A phenylalanine on the face of a helix was the landmark of this binding site, set among polar and acidic neighbours. It belonged to the target, a response regulator receiver domain protein from Bacteriovoracales, and the binder was a nanobody. Every structure and binding effect described here was predicted by computation, and none was measured in an experiment.

Target sequence: MEKTDLKIMIVDDSEMARTSTKDILEQEGYEVVATVGNAQEALKLSFELNPNLFIIDVVMPQVSGLELAESIVNNFMDAKVIMMSSLDIETVCIDSISTGAQDFLVKPFKKEDLLKSVEKMMHDMIQEQAS

Starting nanobody: EVQLVESGGRLVRTGGSLRLSCAASGRTDSILNQGWFRQAPGKEREVVAAIFSDNGNTWHADFVKGRFTISRDNAKNTVYLQMNSLKPEDTAVYYCAARVKGPYGFSWNYWGQGTQVTVSS

Numbering runs sequentially along each chain, with no antibody scheme applied. At the start, binder residues V47, A50, F52 and W59 gathered around that phenylalanine, target F47, while the binder's CDR3 loop reached across target N50, N52 and D78. Each round mutated the current lead and was compared with it, and mutations were carried forward only when they improved on it.

## Round 1: R99N

R99N, in CDR3, was predicted to diminish binding sharply. The arginine had hydrogen-bonded to target N50, and with asparagine the nanobody could not be placed reliably. In the setting of this starting design, the longer, charged side chain may have helped to position the loop.

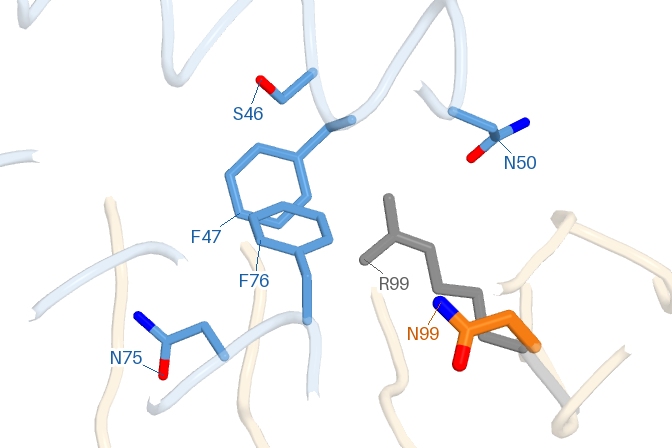
R99N is shown near target F47, N50 and F76, with the old side chain in gray, the new one in orange and target residues in blue. In every panel, a dashed line is a polar contact in that particular model; a bond that most other predictions lack is treated as absent in the text.

## Round 2: F52W

The CDR2 mutation F52W gave a poorer predicted binder. Binder F52 had rested against target F47 and N75, whereas the variant had no dependable docking arrangement. The bulkier tryptophan may not have fitted the same space.

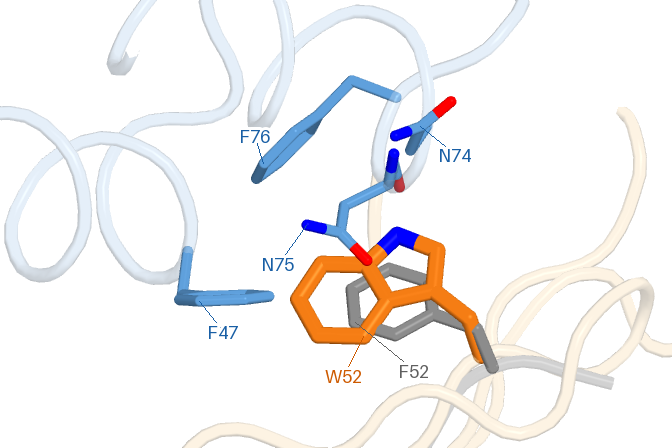
F52W is overlaid on the earlier pose beside target F47, N75 and F76.

## Round 3: K101Q/G102D

Predicted affinity fell steeply with K101Q/G102D in CDR3. Both original residues had only grazed target D78, with G102 also brushing target Q129, and the variant's placement was uncertain. Making the loop more negative near an aspartate could have hurt, as could losing glycine's flexibility, but the mutations were not tested separately.

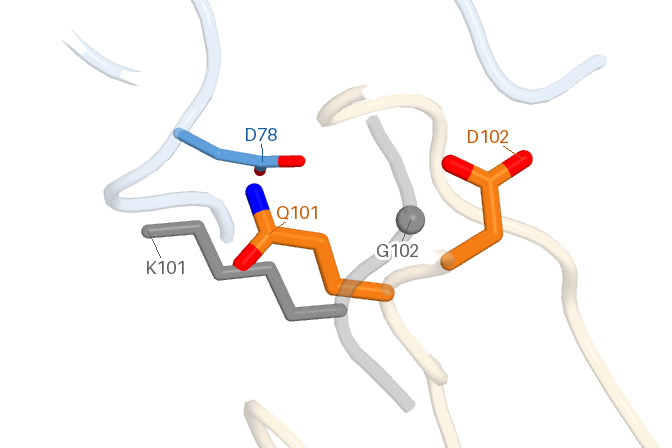
K101Q/G102D is shown with target D78.

## Round 4: F106R

F106R, also in CDR3, was predicted to boost binding greatly, and the variant became the current lead. The phenylalanine had leaned on target D78, while the arginine lay against target D5 and K7. A positive side chain plausibly suited the acidic D5, despite the like charge of K7 close by.

Elsewhere, framework F37 met target F47, framework R45 formed a salt bridge with target E48, and binder R99 settled against target N50. Some contacts were given up, including those of binder D54 and N55 with target M77 and N74.

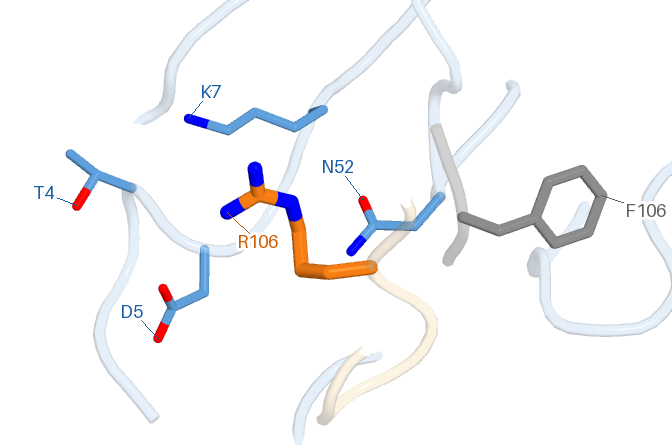
F106R is shown among target D5, K7 and N52, with the old binder overlaid on the new pose.

## Round 5: W59M

With W59M in CDR2, the nanobody was a far poorer predicted binder. The tryptophan had covered target K44 and F47, and no convincing complex emerged without it. A flexible methionine probably could not replace that broad, flat surface.

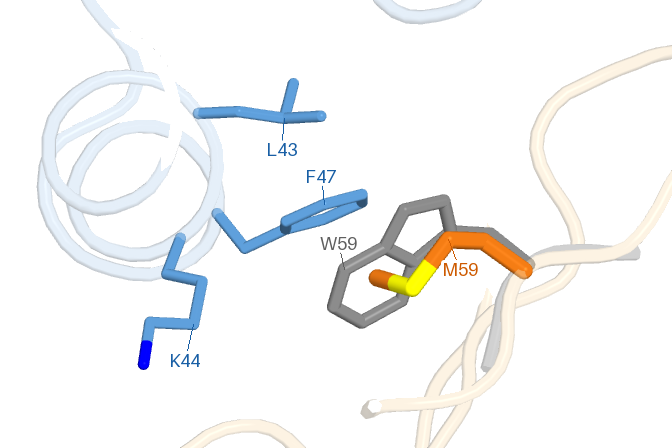
W59M is overlaid on the earlier pose beside target L43, K44 and F47.

## Round 6: S107R

S107R in CDR3 caused a large fall in predicted affinity. The serine had only skimmed target N50 and D78, and the variant could not be docked with confidence. Although arginine might seem a natural partner for D78, there may have been too little room for it.

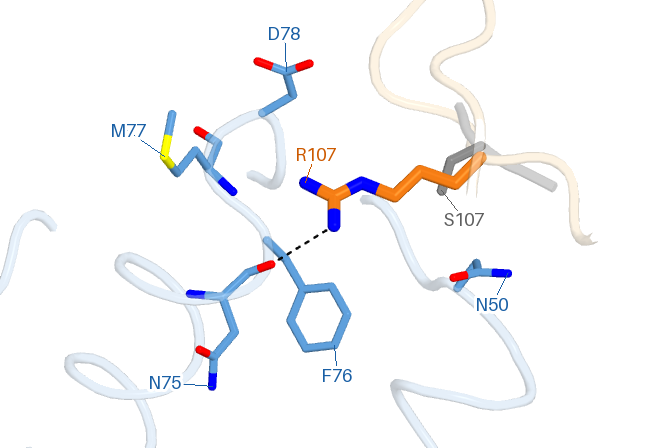
S107R is shown near target N50, F76 and D78.

## Round 7: Y104L

The CDR3 mutation Y104L was predicted to diminish binding severely. The tyrosine had nestled against target M1, I126 and Q129, with backbone hydrogen bonds to target N52 and Q129. Leucine left the binding mode unresolved, suggesting that this patch needed the reach or flatness of a ring as well as hydrophobicity.

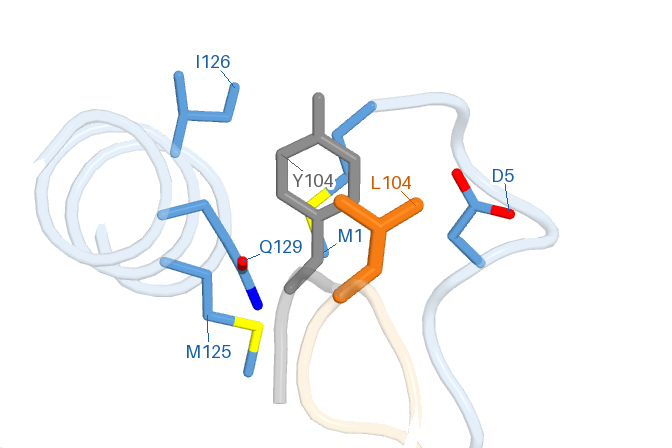
Y104L is shown among target M1, M125, I126 and Q129.

## Round 8: D54V/S107N

D54V/S107N, spanning CDR2 and CDR3, made a much poorer predicted binder. Binder D54 had been in marginal contact with target M77, as had binder S107 with target N50 and D78. The variant gave no reliable complex. Crowding at position 107 was one possibility, but such light contacts did not explain the loss, and neither mutation could be singled out.

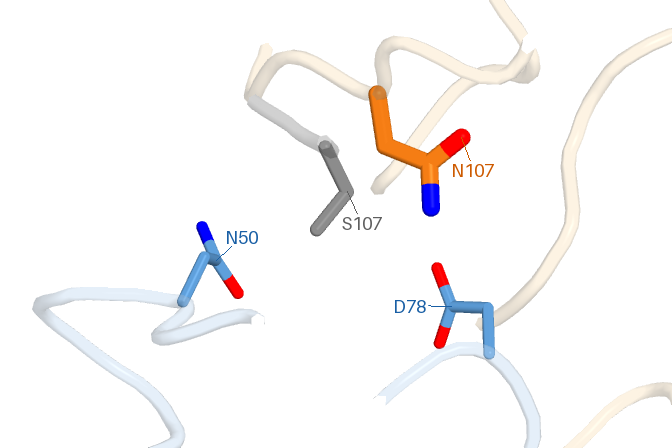
S107N is overlaid on the earlier pose beside target N50 and D78.

## Round 9: Y104V/G105E

Predicted affinity fell a long way with Y104V/G105E, and the nanobody's position became uncertain. Valine removed the ring that had lain against target M1, I126 and Q129. Glutamate added bulk and negative charge where glycine had just brushed target N52 and D78. Either change could have been responsible.

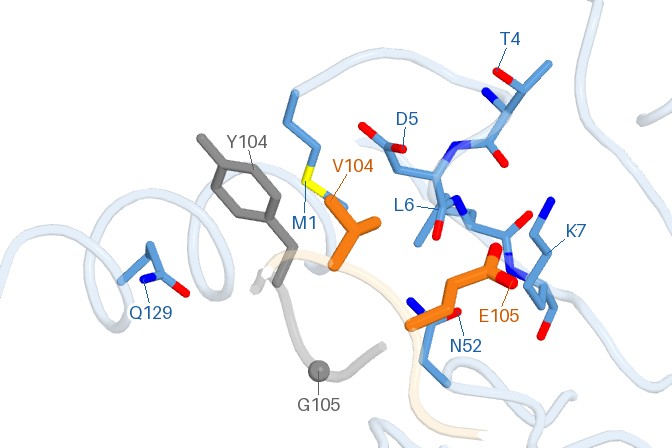
Y104V/G105E is overlaid on the earlier pose near target M1, D5, N52 and Q129.

## Round 10: Y104I/G105K

Y104I/G105K likewise produced a far poorer predicted binder, with no trustworthy placement. Opposite charges at binder position 105 had now fared alike. That pointed toward the lost ring or the lost glycine more than toward charge, and round 7 had shown that replacing the ring could be enough.

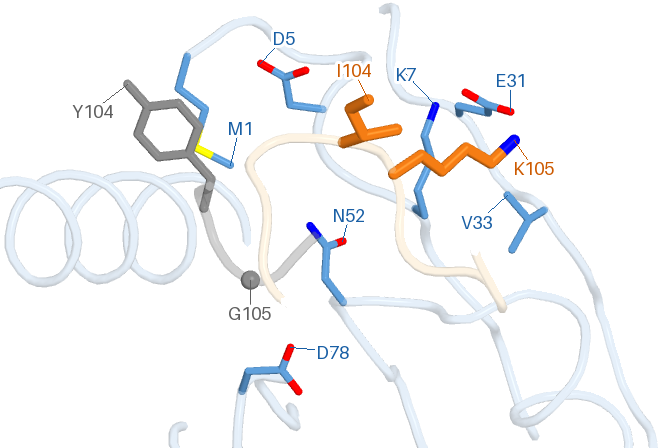
Y104I/G105K is overlaid on the earlier pose near target M1, K7, N52 and D78.

## Round 11: N57D/N109H

N57D/N109H was predicted to diminish binding greatly. Position 57 in CDR2 had no consistent target contact before or after. In CDR3, N109 had hydrogen-bonded to target N50 and the backbone of target F47, and histidine kept only the bond to N50. The contacts of framework F37 and R45 with target F47 and E48 also disappeared. A looser hold on this helix was a likely cause, though N57D may have contributed.

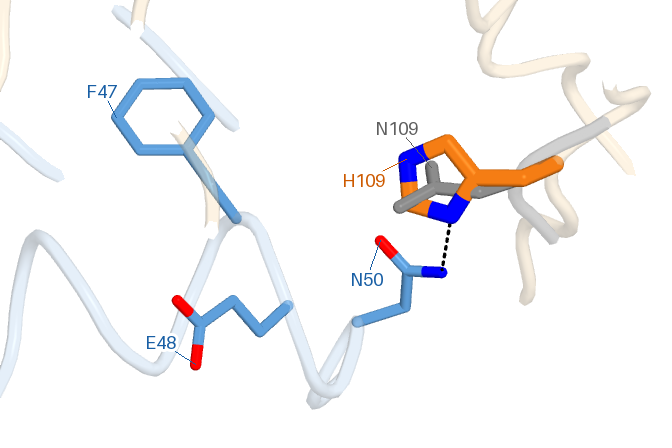
N109H is shown beside target F47, E48 and N50.

## Round 12: S107A

S107A left predicted affinity essentially unchanged, so the current lead kept its serine. Alanine sat against target N50, which serine had only grazed. Together with the arginine and asparagine variants, this suggested that small size mattered more here than the hydroxyl group.

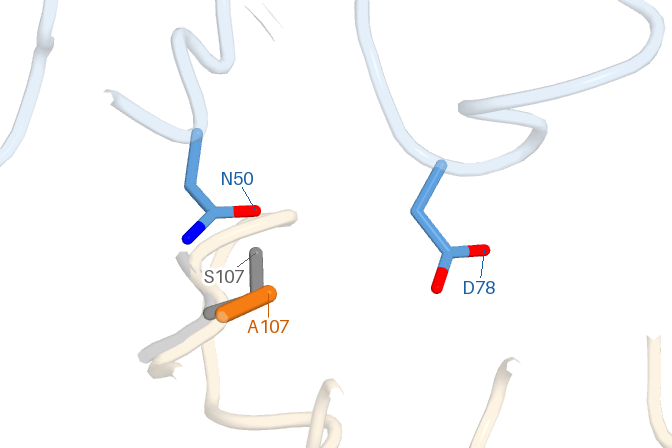
S107A is shown with target N50 and D78.

## Round 13: N33W

Predicted affinity rose with N33W in CDR1, which joined F106R in the current lead. The asparagine had scarcely reached target N75, but tryptophan spread across target F47, N75 and F76. Its large ring probably filled unused space beside those aromatic residues.

The nanobody also shifted, bringing its L32 against target M77 and its V47 against target E48. The losses included binder R45's salt bridge and binder Y104's contact with target M1.

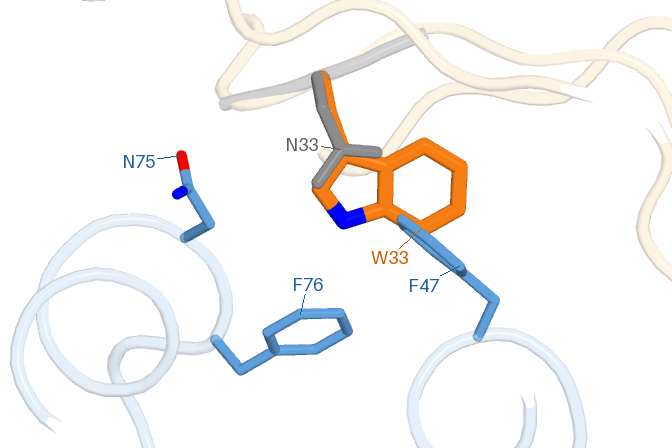
N33W is shown against target F47, N75 and F76, with the old binder overlaid on the new pose.

## Round 14: R99N/W108Y

The CDR3 pair R99N/W108Y gave a better predicted binder, and both mutations were carried forward. Binder N99 kept the hydrogen bond to target N50 while giving up arginine's contact with target F76 and its salt bridge with target D78. Binder Y108 lightly touched N50, where tryptophan had made no lasting contact.

The pose moved again. Binder R45 regained its salt bridge with target E48, and binder F52 and D54 met target F76 and M77, respectively. Meanwhile, binder W33 let go of target N75 and F76, and binder L32 left M77.

R99N alone had been very costly in round 1. The difference could have come from W108Y or from the mutations adopted in between, a reminder that a substitution's effect depends on its surroundings.

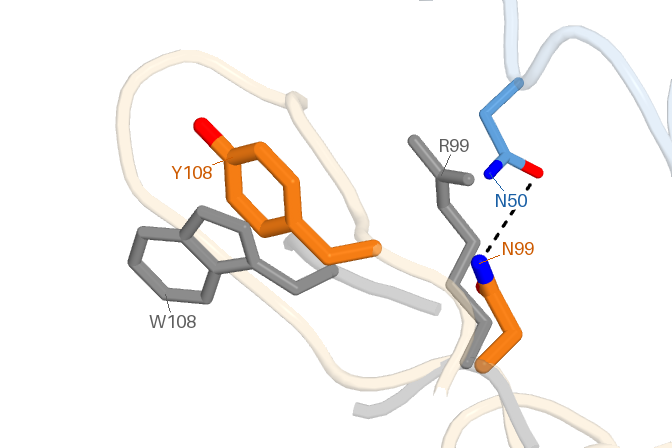
R99N/W108Y is shown near target N50, with the old binder overlaid on the new pose.

## Round 15: N109W

N109W brought a steep fall in predicted affinity. Tryptophan preserved the hydrogen bonds to target N50 and the F47 backbone, and binder W33 and V47 gained contacts with target F76 and E48. However, framework F37 and R45 lost their hold on target F47 and E48, as in round 11. A larger residue at position 109 may have pushed that part of the framework away.

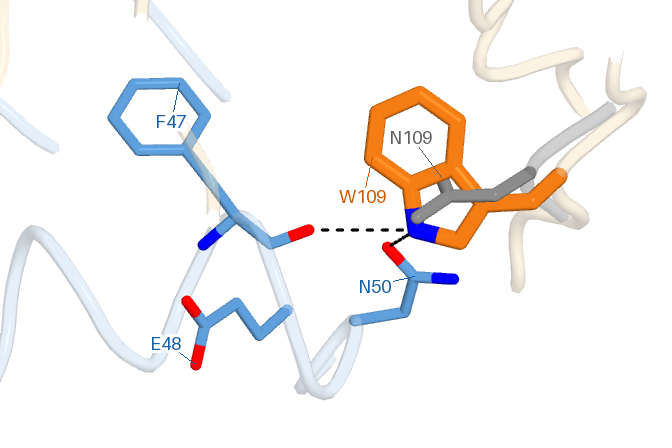
N109W is shown beside target F47, E48 and N50.

## Round 16: Y104F

Y104F was predicted to bind about as well as the current lead and was not adopted. Phenylalanine kept the contacts with target M1, I126 and Q129 and the backbone hydrogen bonds, losing only target M125. Set against the leucine result, this implied that the aromatic ring mattered and the hydroxyl was dispensable.

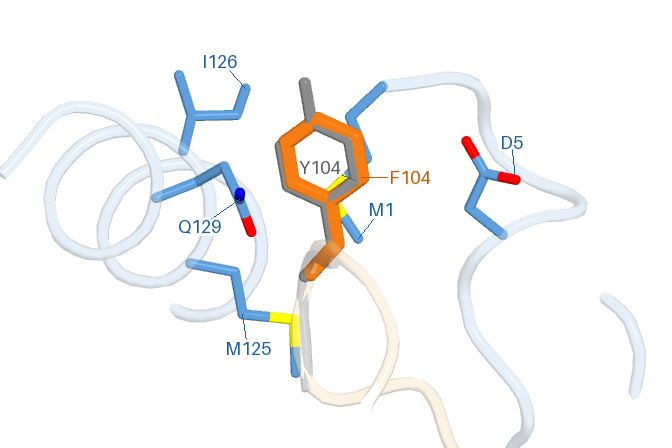
Y104F is shown among target M1, M125, I126 and Q129.

## Round 17: S53R

Predicted affinity held steady with S53R in CDR2, and serine stayed. Neither side chain engaged the target consistently, which probably explained why so large a change was tolerated.

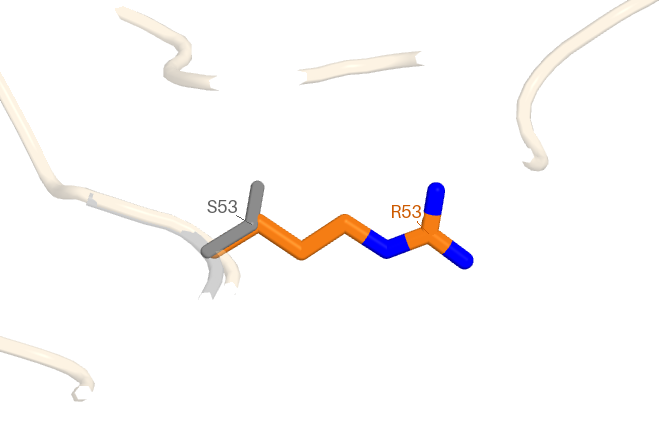
S53R is shown with no target residue near enough to draw.

## Round 18: N57H/G105H

N57H/G105H was predicted to diminish binding. Binder H57 retained asparagine's hydrogen bond to target N75. Where glycine had made only glancing contact, binder H105 pressed against target D78 and M125 and hydrogen-bonded to target E128 and the D78 backbone. In exchange, binder N55 lost its bond to target N75, and binder Y104 lost touch with M125. Those losses may have outweighed the gains, but the contacts did not settle which mutation was responsible.

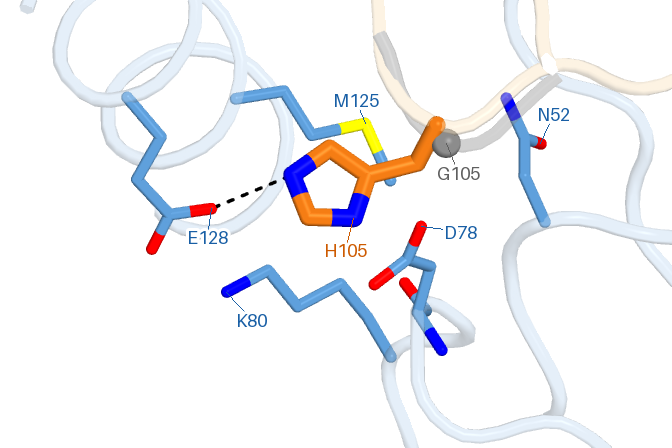
G105H is shown near target D78, M125 and E128.

## The final design

The best design overall came from round 14. It carried N33W/R99N/F106R/W108Y and was a far better predicted binder than the start, with a confidently modelled interface.

Final nanobody: EVQLVESGGRLVRTGGSLRLSCAASGRTDSILWQGWFRQAPGKEREVVAAIFSDNGNTWHADFVKGRFTISRDNAKNTVYLQMNSLKPEDTAVYYCAANVKGPYGRSYNYWGQGTQVTVSS

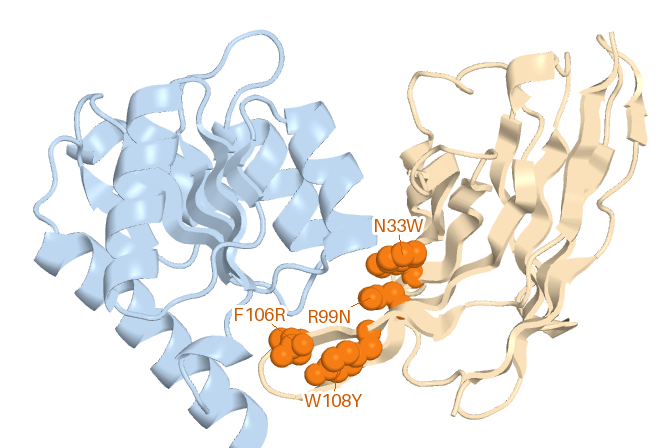
The whole final complex is shown with the target in pale blue, the binder in pale orange and the side chains that differ from the start as orange spheres.

## What this target wanted

The predictions favored an aromatic enclosure for target F47, built from binder W33, F37, F52 and W59 and lined by V47 and A50. They also favored an aromatic ring at binder position 104, either tyrosine or phenylalanine, against target M1, I126 and Q129.

Around those patches, the preferred design used polar side chains. Binder N99 and N109 hydrogen-bonded to target N50, and binder N55 and N57 to target N75, although N99 was favored only in a design that also had W33, R106 and Y108. Binder R45, K101 and R106 supplied positive partners for target E48, D78 and D5, respectively.

The predictions argued against removing the rings at binder positions 59 and 104, or enlarging the residues at 52, 107 and 109. They also favored leaving K101, G102 and G105 alone, though that evidence came only from paired mutations.